Designing a nanobody against a Rhodobacterales coiled coil domain-containing protein

The site on this coiled coil domain-containing protein from Rhodobacterales posed a problem of mixed chemistry. Its helices carried a few aromatic and aliphatic side chains among many glutamines, lysines and acids, so a binder had to cover nonpolar surface while accommodating the polar groups beside it. All structures and binding outcomes here were computational predictions, not measured values.

Target sequence: MSERDAYIQKAKAQLDQWNAEIDKLEARAREASADGELAYRETLHDLRGKRDALEQRIEDTHKSGEAAWSDMRAGMDAAWKNLSEALEKAQSRFG

Starting nanobody (VHH): EVQLVESGGGLVQPGGSLRLSCAASGYSISIYPMGWYRQAPGKGREFVAAIYLDGSTNYADSVKGRFTISRDNSKNTVYLQMNSLRAEDTAVYYCAALMVVSDKVRYWGQGTQVTVSS

Modelled complex:
């Protein structure tokens, strides 16, 4: 398995888990008071945006040739960091 | 605040077994690959084992067949089962949360001492 293929496989597995964690936060938002619900909604909007951006980068990396892999890897690493930090913060705040 | 707290270390005879536990707080372990590293006195920190989100595992050659990494998401805990222990396994063992797409460690645990001695 190439480094690129292994990276994509790990990225997809991680994204599946983060979607599950976002779903858990959605369920908690349905249980919250009106003030808590607003904070959950804003957090979920941010998480979904970062998740969607990462999903697009995975797709772009899958379509690209190996010549672009080095540049795309750096962007993927940054997007993973951004989403993971947002998710950790949300879990700490609302989890 | 994210914390990783190891337990289960101690003194054991060669050929013996120990099970290390790593309790995570501040985040769900389902969002990171998790791993174990160790550091013997006077040496650098060495990779031992990792478990990835798809369930696959990776082990250092020196521990293959003797050590098993596992996770229990409901307890937010990662384990390292260590069998057939040898003197060279003596080290401080660290739990780690790994970056998804690199092998770099995002969070380290505090460490637990394992001593294999007669």
């Amino acid at each position: 398995m190439s480094e690129r293929d292994a990276y994509i496989q790990k990225a997809k597995a991680q994204l599946d888990q983060w979607n599950a964690e976002i779903d858990k936060l959605e369920a908690r938002a349905r249980e919250a008071s009106a003030d808590g619900e607003l904070a959950y909604r804003e957090t979920l909007h941010d998480l979904r945006g970062k998740r969607d951006a990462l999903e697009q980068r995975i797709e772009d990396t899958h379509k690209s040739g190996e010549a672009a892999w080095s540049d795309m890897r750096a962007g993927m690493d940054a997007a993973w960091k951004n989403l993971s930090e947002a998710l950790e913060k949300a879990q700490s705040r609302f989890g | 605040e994210v914390q990783l707290v190891e337990s289960g270390g101690g003194l054991v005879q060669p050929g013996g077994s120990l099970r290390l536990s790593c309790a995570a707080s501040g985040y769900s372990i389902s969002i990171y690959p998790m791993g174990w590293y160790r550091q013997a006195p006077g040496k650098g920190r060495e990779f031992v084992a990792a478990i990835y989100l798809d369930g696959s595992t990776n082990y250092a050659d020196s521990v293959k067949g003797r050590f098993t990494i596992s996770r229990d998401n409901s307890k937010n805990t990662v384990y390292l089962q260590m069998n057939s222990l040898r003197a060279e396994d003596t080290a401080v063992y660290y739990c780690a949360a790994l970056m998804v797409v690199s092998d770099k460690v995002r969070y380290w645990g505090q460490g637990t001492q394992v001593t294999v001695s007669s």

Numbering ran sequentially along each chain, without an antibody scheme. At the start, the binder's CDR1 lay against target Trp18, Glu21 and Glu88, CDR2 met Gln14 and Gln17, and CDR3 reached Tyr7, Lys10, Trp80 and Glu88. Each mutant was made from the running best and compared with it.

1. Per the model, binding after Tyr52Arg in CDR2 moved neither up nor down, and the running best stood. The tyrosine had only grazed target Lys10, suggesting there was little to lose. The mutant had no reliable pose, leaving the arginine's contacts unknown.

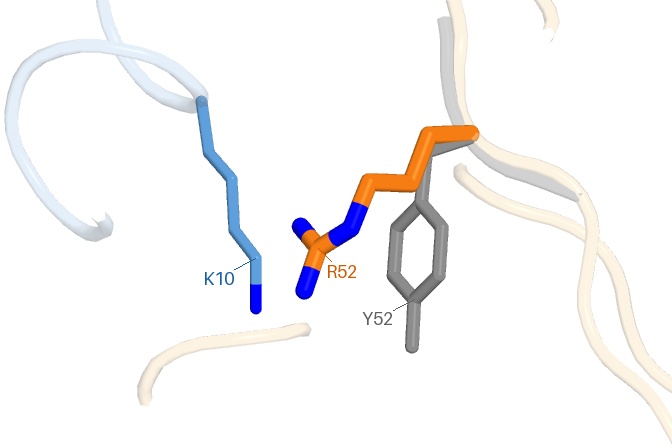
Tyr52Arg near target Lys10, with the mutant overlaid on the earlier pose (old side chain gray, new one orange, target residues blue). Here and below, any dashes link polar atoms that lie close in one sampled model; some don't hold up in repeat predictions, and the text doesn't count them.

2. The model said Ser102Leu in CDR3 strengthened the interface, and it became the running best. Serine had scarcely reached target Arg73, whereas leucine rested against Asp77 and Trp80. Covering the tryptophan ring with a larger nonpolar side chain probably explained the gain.

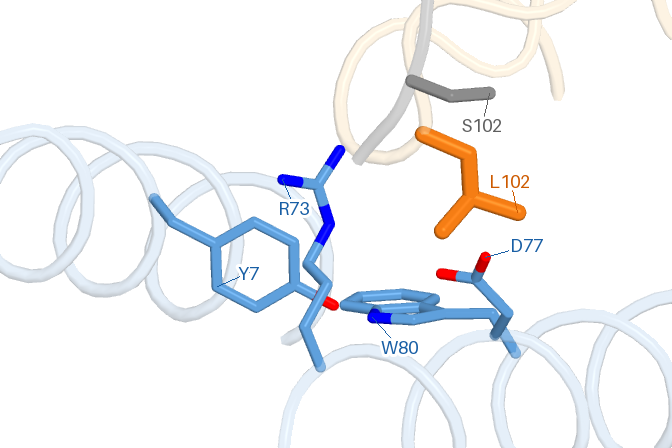
Ser102Leu with target Tyr7, Arg73, Asp77 and Trp80.

3. Leu53Trp with Met99Leu made for an essentially unchanged predicted binder, and neither was kept. In CDR2, tryptophan extended the contact from target Gln17 to Ala13 and Gln14, while CDR3 position 99 traded target Trp80 for Trp18. Binder Ser30 also gained a backbone hydrogen bond to target Gln17. The mutations may have offset each other, or both mattered little.

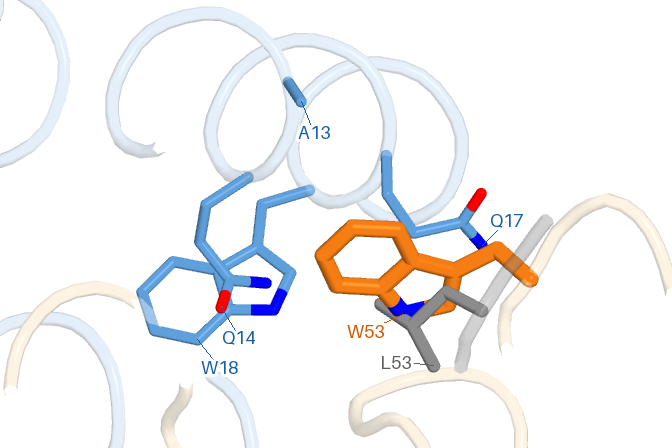
Leu53Trp with target Ala13, Gln14, Gln17 and Trp18.

4. When it came to Tyr32Gln, Asp54His, Val101Leu and Leu102Met, predicted binding got far worse, and the set was dropped. Binder Tyr32 had contacted target Trp18, Ser84 and Glu88, while Val101 and Leu102 had both met target Trp80. Binder Asp54 had been peripheral. Disturbing both aromatic patches may have been costly, but no dependable pose emerged and no single mutation could be blamed.

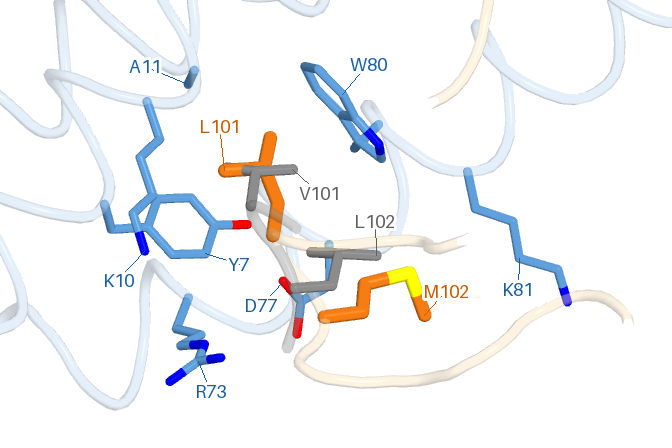
Val101Leu and Leu102Met with target Tyr7, Lys10, Ala11, Arg73, Asp77, Trp80 and Lys81.

5. When Ile31Met, Tyr32Ile, Asp103Glu and Tyr107Leu were introduced, the modelled complex was far weaker, with no trustworthy pose, and was discarded. Binder Ile31 had nestled among target Trp18, Glu21, Leu87 and Gln91, while Asp103 had only brushed target Lys10. Both tyrosines had hydrogen-bonded to target Glu88, which their aliphatic replacements could not do through their side chains.

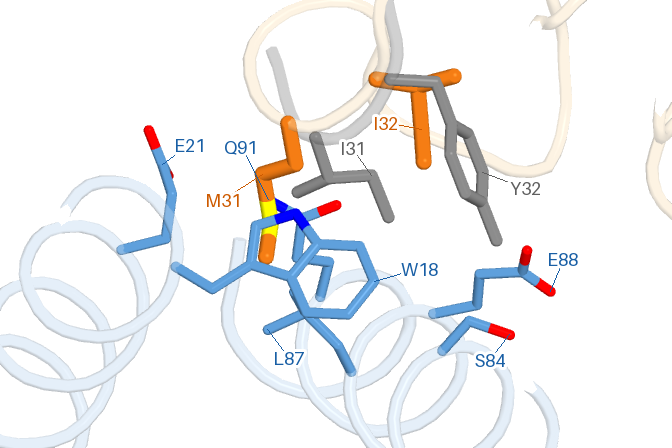
Ile31Met and Tyr32Ile overlaid on the earlier pose, with target Trp18, Glu21, Ser84, Leu87, Glu88 and Gln91.

6. Per the model, binding after Leu53Trp and Val100Phe moved upward, and both were carried forward. Tryptophan spanned target Gln14 and Gln17, where leucine had met only Gln17. Phenylalanine lay against target Lys10, which valine had hardly touched, and its backbone hydrogen-bonded to Gln14. Broad rings plausibly suited these long side chains, outweighing the loss of binder Arg106's salt bridge to target Glu88, although neither mutation was isolated here.

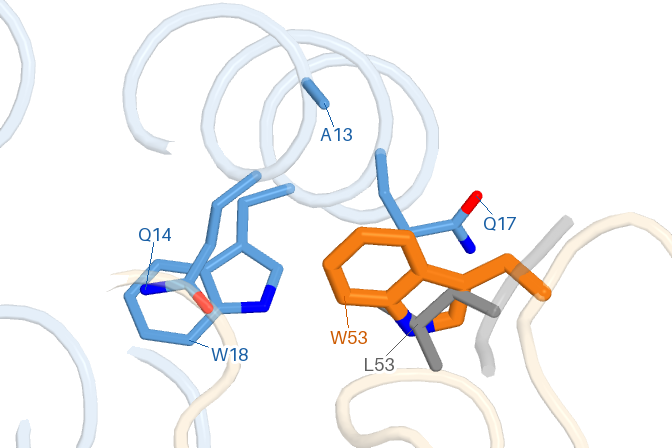
Leu53Trp with target Ala13, Gln14, Gln17 and Trp18.

7. The model said Tyr32Asp in CDR1 greatly weakened the interface, and it was rejected. Tyrosine had leaned on target Trp18 and hydrogen-bonded to Glu88. No convincing pose remained. Losing a ring and hydroxyl that served both partners was the likely cause, perhaps compounded by placing an acid near the glutamate.

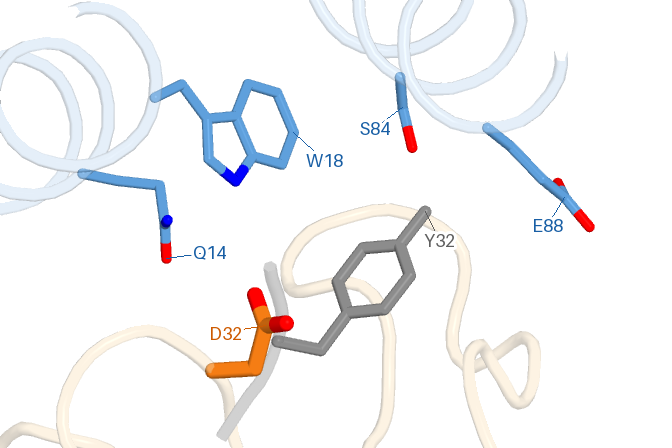
Tyr32Asp with target Gln14, Trp18, Ser84 and Glu88.

8. Phe100His with Tyr107Lys, both in CDR3, made for a far worse predicted binder and was not kept. The pose shifted, with histidine meeting target Lys12 and Asp16 instead of Lys10 and Gln14. Despite its opposite charge, the new lysine did not preserve tyrosine's contact with target Glu88. Binder Tyr32 also came away from target Trp18.

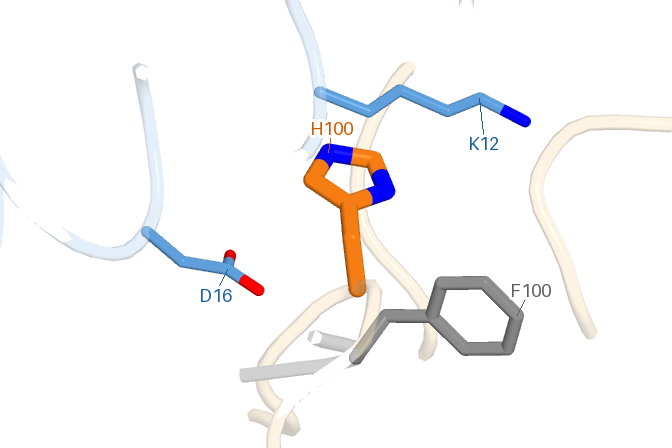
Phe100His with target Lys12 and Asp16, the old binder overlaid on the new pose.

9. With Ser28Tyr, Ile31Tyr, Tyr32Arg and Val101Ala, predicted binding got far worse, and the running best stayed. The model could not place this mutant reliably. Larger residues may have crowded CDR1 near target Trp18 and Gln91, and binder Tyr32's ring was gone again. Alanine also offered less surface than valine to target Tyr7, Ala11 and Trp80.

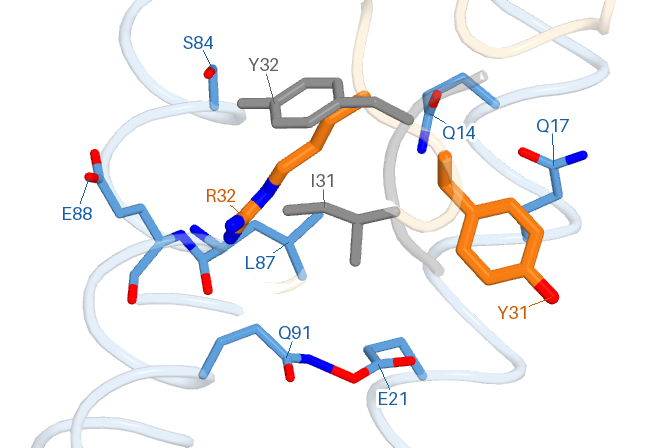
Ile31Tyr and Tyr32Arg with target Gln14, Gln17, Glu21, Ser84, Leu87, Glu88 and Gln91.

10. When Tyr27Glu and Phe100Ile were introduced, the predicted complex was much weaker, and both were dropped. Glutamate kept tyrosine's contact with target Glu88, reached Lys89 and hydrogen-bonded to Ser92. However, isoleucine only skimmed target Lys10, and binder Ser30 lost its hydrogen bonds to target Gln17 and Glu21. The new contacts apparently did not compensate.

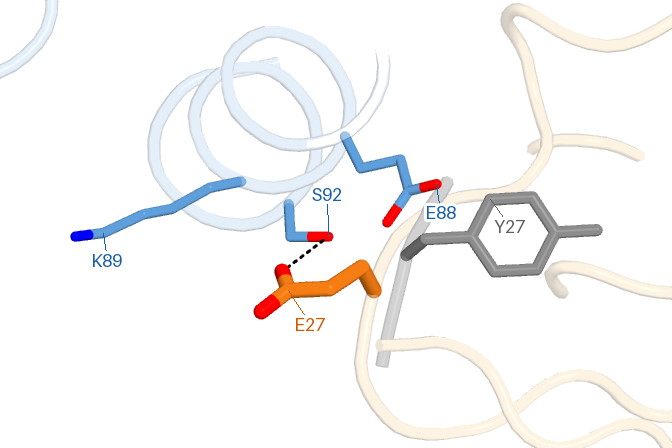
Tyr27Glu with target Glu88, Lys89 and Ser92, the old binder overlaid on the new pose.

11. Per the model, binding after Ile31Phe and Trp53Thr moved sharply downward, and the pair was discarded. No credible pose was found. Phenylalanine may have fitted poorly between target Trp18 and Leu87, and threonine was probably too small to span Gln14 and Gln17 as tryptophan had.

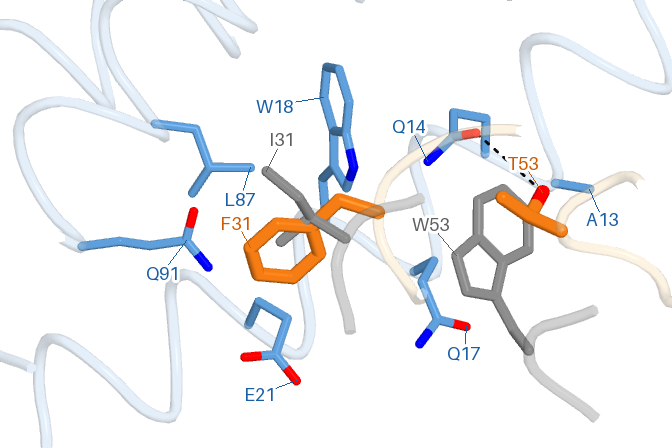
Ile31Phe and Trp53Thr with target Ala13, Gln14, Gln17, Trp18, Glu21, Leu87 and Gln91.

12. The model said Ile31Leu, Tyr52Lys, Leu98Ile and Lys104Glu together strengthened the interface, giving a new running best. Leucine at 31 traded side-chain contact with target Trp18 for Glu21 and added a backbone hydrogen bond to Gln14. The charge reversal at CDR3 position 104 moved its salt bridge from target Asp77 to Lys81, and binder Arg106 switched from target Glu85 to Glu88. Binder positions 52 and 98 had no stable contact before or after. Credit belonged to the set as a whole.

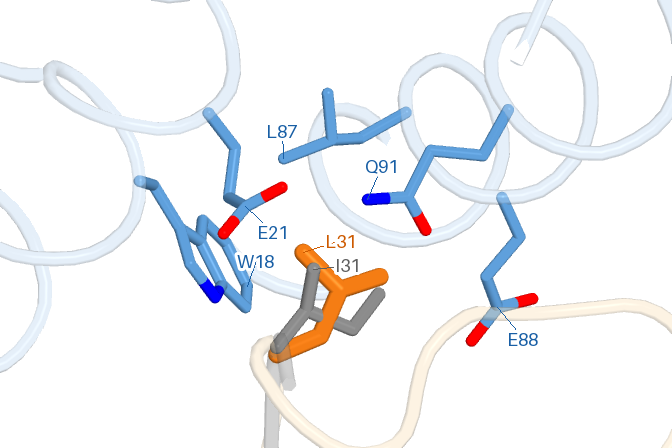
Ile31Leu with target Trp18, Glu21, Leu87, Glu88 and Gln91.

13. Trp53Leu made for a worse predicted binder, so tryptophan stayed. Leucine retained target Gln17 but lost Gln14, and binder Ser30's backbone bond to target Gln17 disappeared. This lone reversion suggested that the broad ring helped in this background, although Leu53Trp paired with Met99Leu had brought no gain.

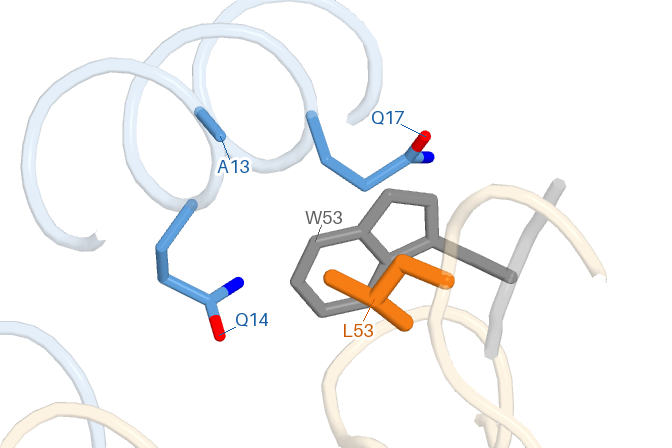
Trp53Leu with target Ala13, Gln14 and Gln17.

14. For Asn58Glu with Arg106Ile, predicted binding stayed about where it was, and neither was adopted. CDR2 position 58 had no lasting target contact in either form. In CDR3, isoleucine gave up arginine's hydrogen bond to target Ser84 and salt bridge to Glu88. The contacts did not explain why this cost so little.

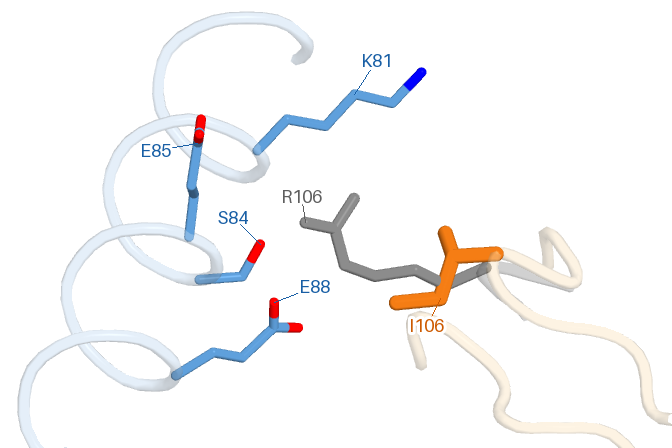
Arg106Ile with target Lys81, Ser84, Glu85 and Glu88.

15. When Gly26Arg and Tyr27Leu were introduced in CDR1, the modelled complex was about as tight, and the running best stood. Glycine had only grazed target Glu88 and Ser92, and arginine found no steady partner. Leucine preserved tyrosine's contact with target Glu88, suggesting that a ring was optional there. Neighboring losses, including binder Tyr32's contact with target Trp18, were tolerated.

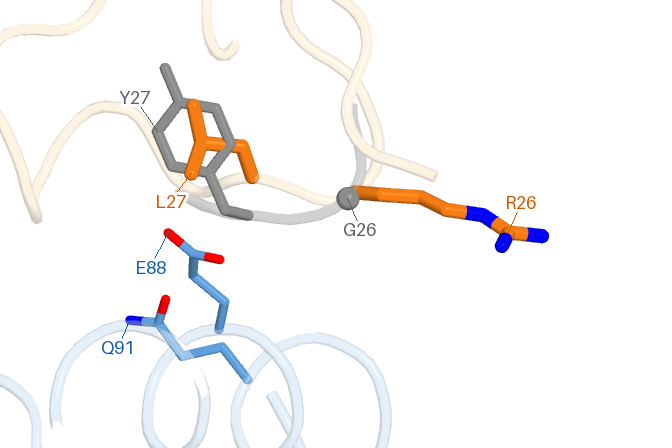
Tyr27Leu and Gly26Arg with target Glu88 and Gln91.

16. Per the model, binding after Arg106Ala moved downward, and arginine was retained. Alanine lost the bonds to target Ser84 and Glu88, but so had isoleucine in mutant 14. Side-chain bulk may have mattered, or Asn58Glu may have compensated there. The contacts did not distinguish these explanations.

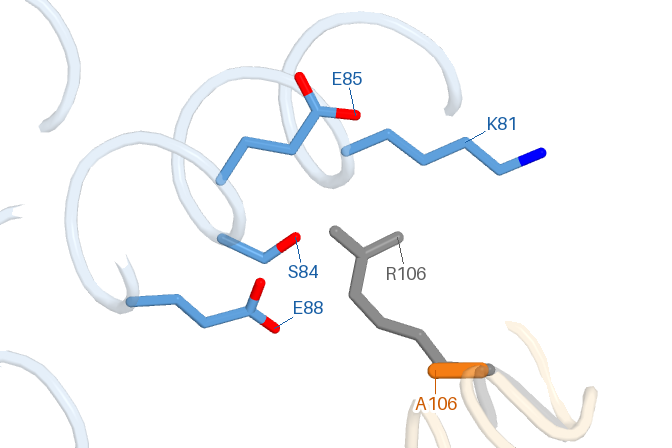
Arg106Ala with target Lys81, Ser84, Glu85 and Glu88.

17. The model said Ser30Arg, Leu31Ala, Arg106Tyr and Tyr107Arg greatly weakened the interface, and they were rejected. Arginine at 30 lost serine's bonds to target Gln17 and Glu21 and sat near the like-charged Lys24. Alanine kept the backbone bonds but shed leucine's contacts with target Glu21, Leu87, Glu88 and Gln91. Both new CDR3 residues still bonded to target Glu88, so the damage more likely arose in CDR1.

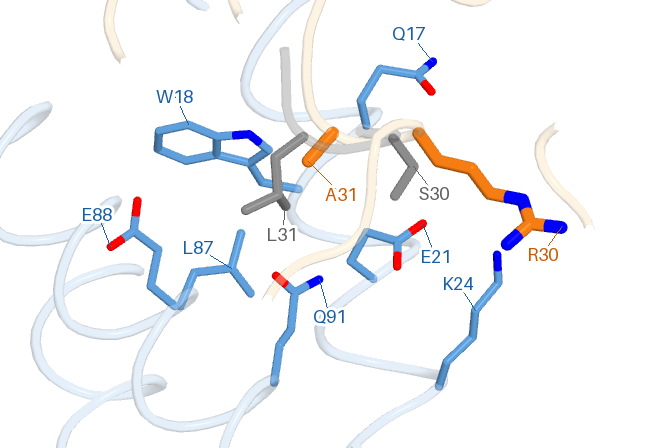
Leu31Ala and Ser30Arg with target Gln17, Trp18, Glu21, Lys24, Leu87, Glu88 and Gln91.

The overall best was mutant 12, carrying Ile31Leu, Tyr52Lys, Leu53Trp, Leu98Ile, Val100Phe, Ser102Leu and Lys104Glu. It was predicted to bind far better than the start, with moderate confidence in its interface.

Final sequence: EVQLVESGGGLVQPGGSLRLSCAASGYSISLYPMGWYRQAPGKGREFVAAIKWDGSTNYADSVKGRFTISRDNSKNTVYLQMNSLRAEDTAVYYCAAIMFVLDEVRYWGQGTQVTVSS

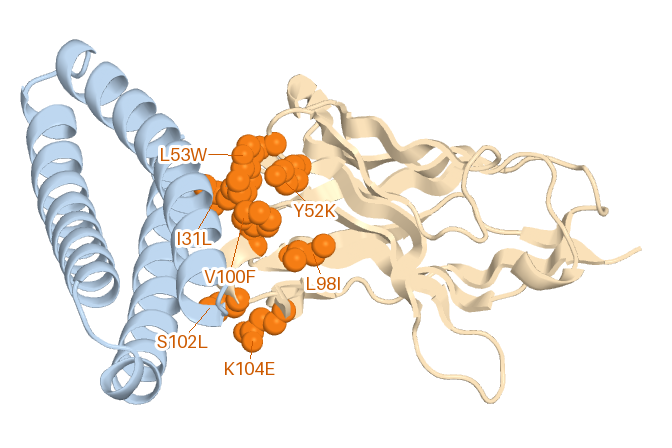
The whole final complex, with the target pale blue, the binder pale orange and side chains differing from the start as orange spheres.

For this target, the predictions favored nonpolar coverage bordered by matched polar groups. In the binder's CDR1, that meant serine at 30 toward target Glu21, a branched aliphatic residue at 31 beside Leu87, and tyrosine at 32 between Trp18 and Glu88. Tryptophan at binder position 53 suited target Gln14 and Gln17, and leucine at 102 suited the patch around Asp77. The best design also used Phe100 against target Lys10, Val101 against target Tyr7 and Trp80, Glu104 toward target Lys81, and Arg106 and Tyr107 toward target Glu88, though of these only Arg106 was tested alone.

The predictions argued against replacing binder Tyr32, shrinking Trp53 or cutting Arg106 back to alanine. With less certainty, because the mutations came in groups, they also disfavored rings or alanine at 31, a positive charge at 30, and replacing Phe100 or Tyr107.